The target was an isochorismatase family protein from Anaerococcus.

Target sequence: MEREIGSFFIEGYNFNKKTYDNKDNTLLLVIDLQEKLMPAIYESDKIIKNSACLLKVFEMYGIKKIATEQYPKGLGQSVDEIKENLDDENIFSKTSFDAITDEVSSYLKENKITNVIITGAETHICVYQTVRRLLFEGYKVFVVEDAVSSFNEKQKSLGLKAMSDMGASLVNTEMLMFDLASDAKDENFKEISKMVKNLRK

Starting antibody Fv, with heavy (HC) and light (LC) chains each numbered sequentially: VH: EVQLVQSGAEVKKPGASVKVSCKASGYILANFPMHWVRQAPGQGLEWIGYILLLYRVITYARKFQGRVTMTADTSTSTVYMELSSLRSEDTAVYYCARGLGPNSPAFAYWGQGTLVTVSS VL: DVQVTQSPSSLSASVGDRVTITCRSSQSLRDRKGINDLSWYLHKPGKAPQLLIYEASKRASGVPDRFSGSGSGTDFTLTISSLQPEDFATYYCQQGVYIEKTFGQGTKVEIK

All structures and binding effects described here were computed, and none was measured.

## Candidate 1: LC K33S

LC K33, in CDR-L1, formed a salt bridge with target E103. The K33S replacement was predicted to leave affinity about unchanged, so the starting design remained the baseline, the best design so far. Serine only brushed target S93, which suggested that the salt bridge contributed little.

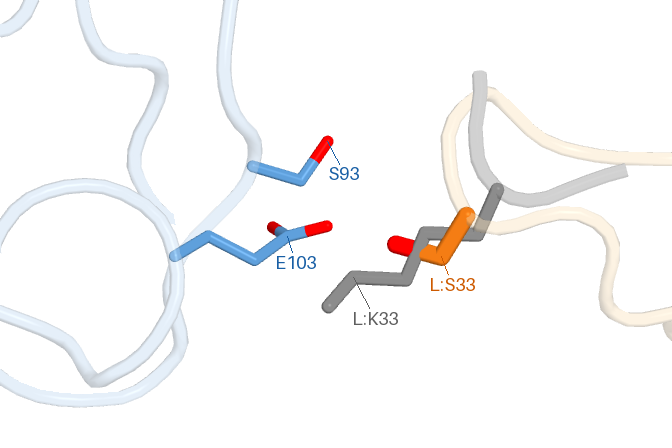
LC K33S with target S93 and E103; the old side chain is gray, the new one orange and the target's residues blue. The close-ups each come from a single predicted structure, whose polar contacts are dashed; the text counts only contacts that most of the models share.

## Candidate 2: HC Y55H

HC Y55, in CDR-H2, lay against target L37, Q70, L75 and F97 and hydrogen-bonded to Q70. Following Y55H, predicted affinity fell far below the baseline. Histidine could not be placed reliably, but its smaller, more polar ring probably suited this largely hydrophobic patch poorly.

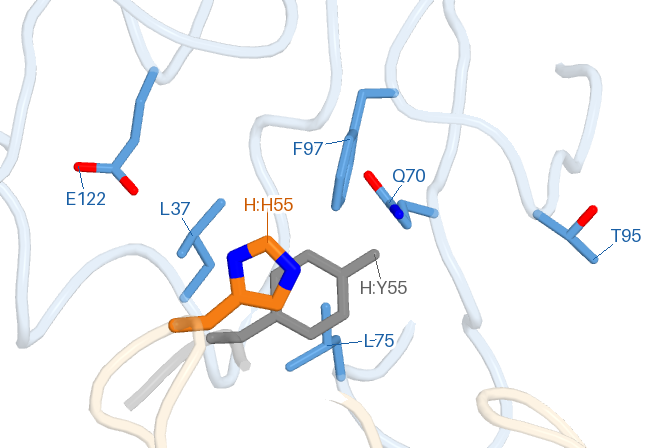
HC Y55H with target L37, Q70, L75 and F97.

## Candidate 3: HC Y55N

The same tyrosine, with its packing and its bond to target Q70, became asparagine. The binder bearing Y55N was predicted to hold the target far less well than the baseline. Its geometry was uncertain. An amide can form hydrogen bonds, but apparently could not stand in for the broad aromatic ring.

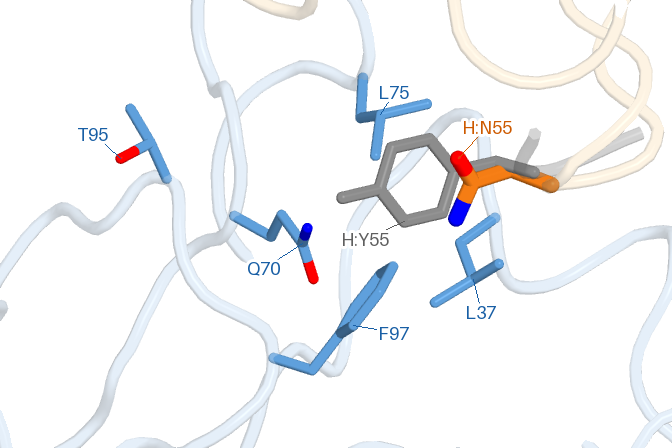
HC Y55N with target L37, Q70, L75 and F97.

## Candidate 4: LC K33H

Histidine replaced the CDR-L1 lysine that paired with target E103. K33H compromised predicted affinity and was set aside. No dependable pose emerged. Since serine had been tolerated, the likelier cause was the ring's shape or bulk rather than loss of the charge.

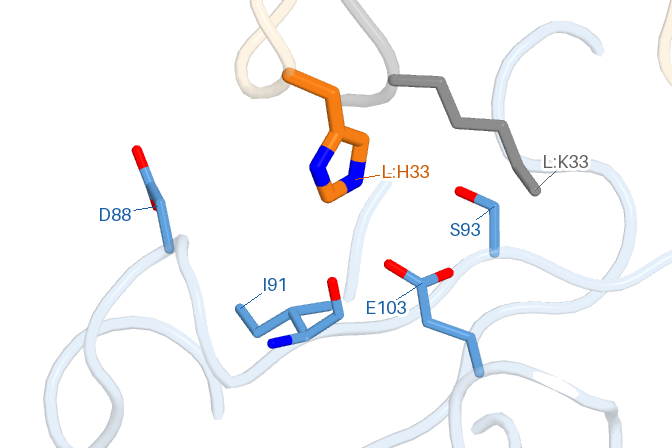
LC K33H with target D88, I91, S93 and E103.

## Candidate 5: HC R56Y

HC R56, in CDR-H2, made a salt bridge with target E122 and rested on F151. With R56Y, computed affinity decreased, and the baseline stood. The tyrosine's position was unresolved, though a rigid, neutral ring plausibly fitted less well beside a glutamate than a flexible cation did.

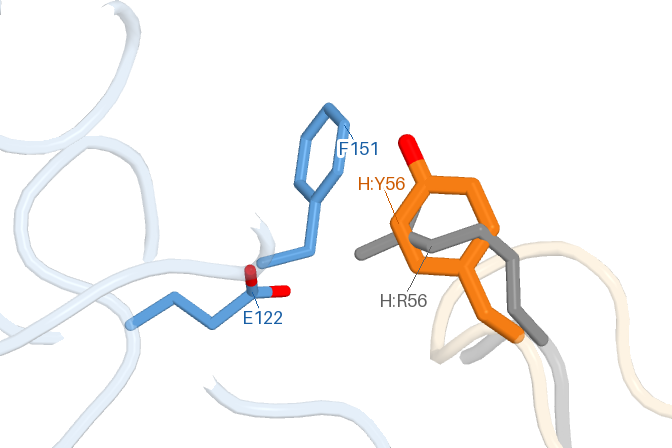
HC R56Y with target E122 and F151.

## Candidate 6: LC I99V

LC I99, in CDR-L3, contacted target E35, K36 and G76. The binder bearing I99V was predicted to bind better and became the baseline.

Valine lightly touched target K36 and the stretch from P72 to G76. LC R32 gained packing against target S93, and LC K33 a hydrogen bond to its backbone. Meanwhile, HC L54 and Y55 lost target F97, and Y55 also lost L37. The shorter side chain may have let the antibody settle differently, although the contacts did not clearly explain the gain.

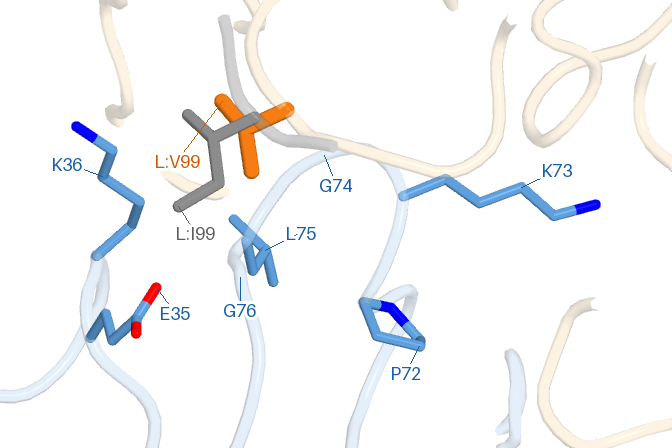
LC I99V with target E35, K36 and P72 through G76.

## Candidate 7: HC Y55S

In the new baseline, HC Y55 still touched target Q70 and L75 and hydrogen-bonded to Q70. Y55S weakened predicted affinity and was not kept. Serine only grazed target L37 and A40. HC R56 gained contact with target F151, but HC P33 and L52 left target Y71, and LC R32 lost packing against target E69. Again, a smaller, more polar residue seemed unable to fill the tyrosine's place.

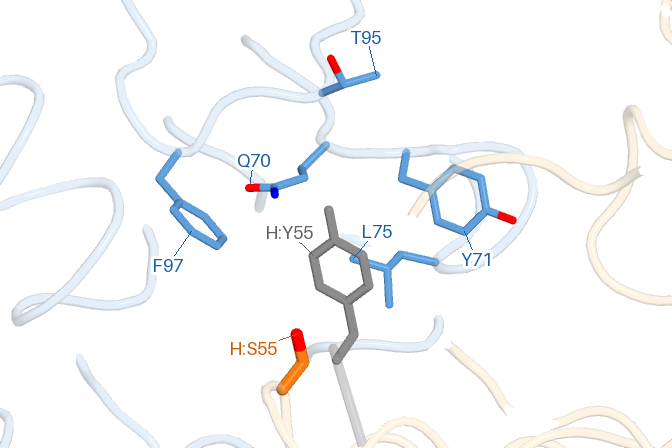
HC Y55S with target Q70, Y71, L75 and F97.

## Candidate 8: LC R32Y

LC R32, in CDR-L1, lay along target E69, I91 and S93, forming a salt bridge with E69. After R32Y, modelled affinity dropped sharply from the baseline. The new contacts could not be assigned with confidence. This acidic part of the target probably needed arginine's charge and reach.

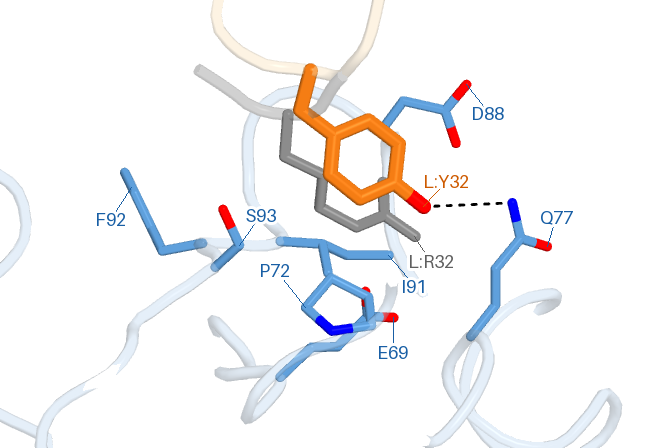
LC R32Y with target E69, D88, I91 and S93.

## Candidate 9: HC N103Y

HC N103, in CDR-H3, sat against target Y71 and T95. The binder bearing N103Y was predicted to grip more tightly, and the replacement joined LC I99V in the baseline. Tyrosine kept the same partners, so the benefit likely came from covering them with a broader, aromatic surface.

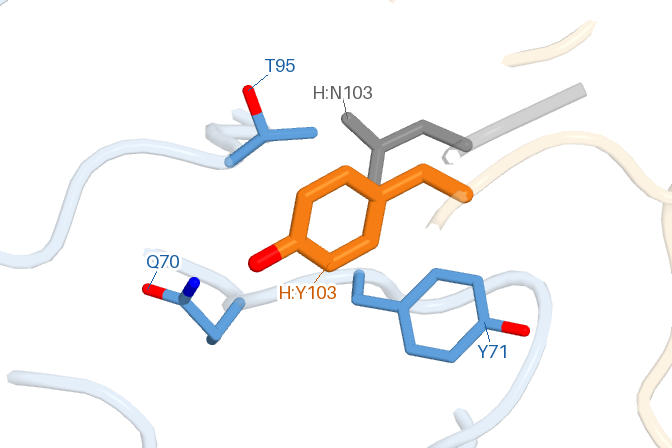
HC N103Y with target Q70, Y71 and T95.

## Candidate 10: HC L52W

HC L52, in CDR-H2, also touched target Y71. L52W boosted predicted affinity and was carried forward. Tryptophan spanned target Y71 and L75, HC Y55 regained target L37, and the HC S104 backbone hydrogen-bonded to target Y71. Packing was lost between HC P33 and target Y71, and between LC R32 and target E69. The large indole probably filled this hydrophobic region more completely than leucine had.

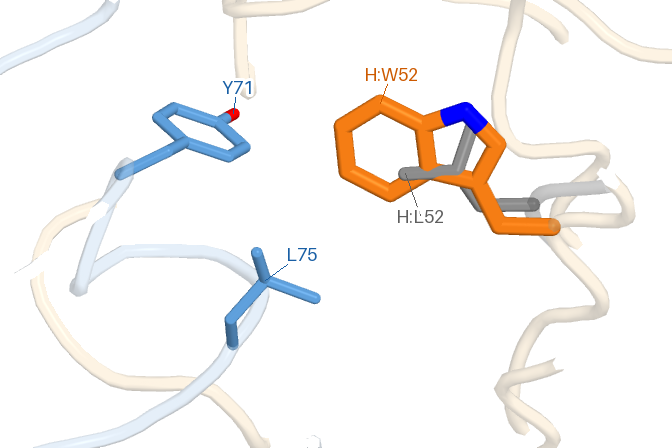
HC L52W with target Y71 and L75.

## Candidate 11: LC I35T

LC I35, in CDR-L1, had no lasting contact with the target. Following I35T, predicted affinity was roughly maintained, and the baseline stayed. Threonine found no steady partner either, which likely explained the tolerance. HC P105 lost contact with target K73 at no evident cost.

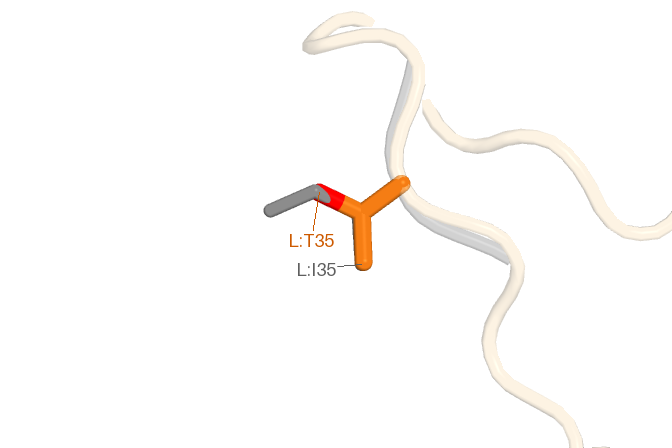
LC I35T, with no target residue near enough to draw.

## Candidate 12: LC V99N

The valine adopted at LC position 99 now rested against target K36 and G74. The binder bearing V99N was predicted to bind far more weakly than the baseline.

Yet asparagine kept the K36 contact and hydrogen-bonded to the backbone of target K73 and G74. HC Y55 also regained target F97, while HC P105 lost K73. These contacts did not account for so large a drop. One possibility was that stripping water from the amide cost more than its new bonds repaid.

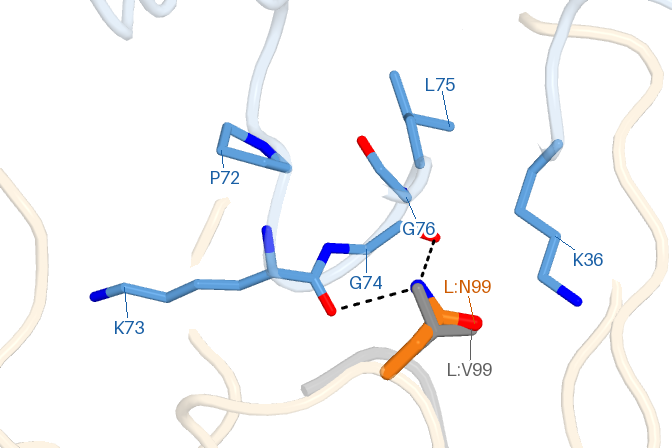
LC V99N with target K36 and P72 through G76.

## Candidate 13: LC V97A

LC V97, in CDR-L3, skimmed target P72 and K73. V97A spared predicted affinity without displacing the baseline. Alanine still brushed K73. Hydrogen bonding to target Y71 shifted from the backbone of HC S104 to that of HC Y103, and LC V99 gained a backbone bond with target K73. HC Y55 reached target F97, while HC Y50 and P105 lost packing against target G74 and K73, respectively. These exchanges apparently balanced out.

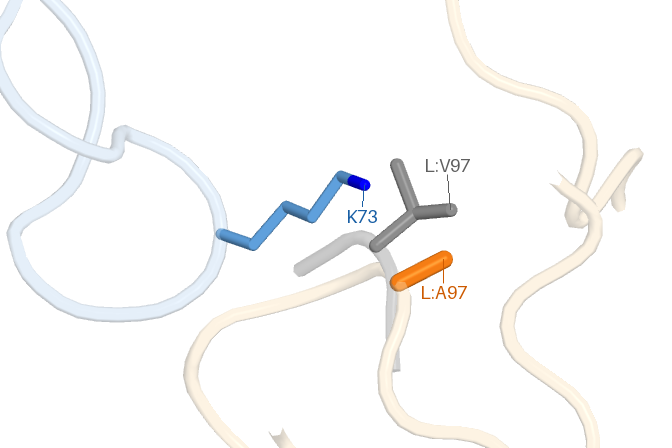
LC V97A with target K73.

## Candidate 14: HC V57T

HC V57, in CDR-H2, leaned on target K36. After V57T, computed affinity stayed near the baseline, and valine was retained. Threonine contacted target L37 instead, and its similar size and branching probably made it an even trade.

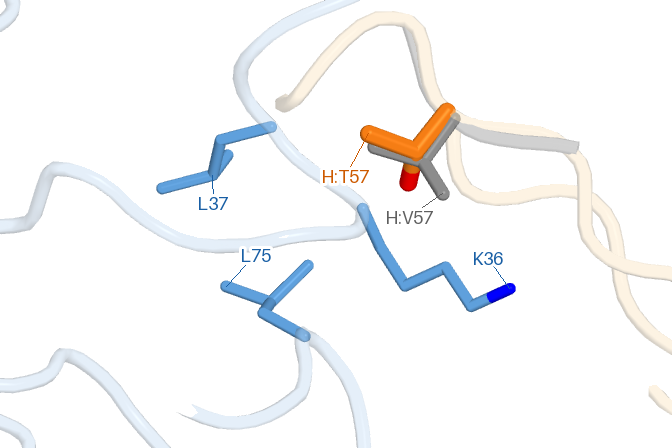
HC V57T with target K36, L37 and L75.

## Candidate 15: HC P33E

HC P33, in CDR-H1, no longer touched the target consistently. The binder bearing P33E was predicted to bind about as well as the baseline, which was kept. Glutamate made glancing contact with target Y71 and G74, while HC Y50 lost packing against G74. With no salt bridge formed, the added charge seemed to offer little.

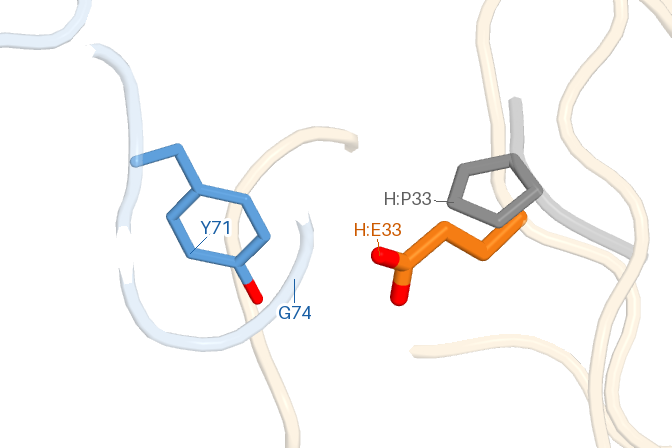
HC P33E with target Y71 and G74.

## Candidate 16: HC P102G

HC P102, in CDR-H3, made only faint contact with target Y71. P102G severely compromised predicted affinity and was rejected. Glycine had no stable contact, but losing so light a touch hardly explained the result. Proline restricts the backbone and glycine frees it, so the replacement may have loosened the loop that presented HC Y103.

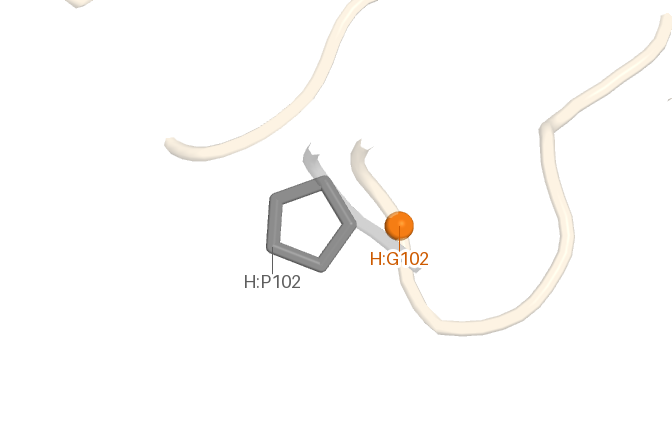
HC P102G, with the old binder laid onto the new pose and no target residue near enough to draw.

## The best design and what the predictions favored

Candidate 10, carrying LC I99V + HC N103Y + HC L52W, was the best overall, with predicted binding far better than that of the starting design.

Final sequence: VH: EVQLVQSGAEVKKPGASVKVSCKASGYILANFPMHWVRQAPGQGLEWIGYIWLLYRVITYARKFQGRVTMTADTSTSTVYMELSSLRSEDTAVYYCARGLGPYSPAFAYWGQGTLVTVSS VL: DVQVTQSPSSLSASVGDRVTITCRSSQSLRDRKGINDLSWYLHKPGKAPQLLIYEASKRASGVPDRFSGSGSGTDFTLTISSLQPEDFATYYCQQGVYVEKTFGQGTKVEIK

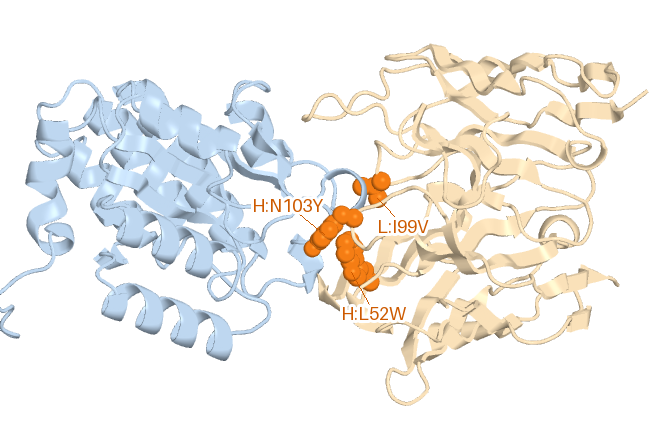
The final complex, with the target pale blue, the binder pale orange and the side chains changed from the start as orange spheres.

The predictions favored large aromatic residues around target Y71 and L75: tryptophan at HC 52, tyrosine at HC 103, and tyrosine at HC 55, which also hydrogen-bonded to target Q70. They preferred arginine to tyrosine both at LC 32, beside target E69 and D88, and at HC 56, against target F151. Compact, nonpolar valine did best at LC 99, and proline was worth keeping at HC 102, probably for loop shape. LC D31 and D37 formed salt bridges with target K73, while LC K101 and HC Y50 bonded to the backbone of target K73 and G74, respectively, though these positions went untested.

The changes to avoid, by these predictions, were smaller polar residues at HC 55, tyrosine for either arginine, asparagine at LC 99, histidine at LC 33 and glycine at HC 102.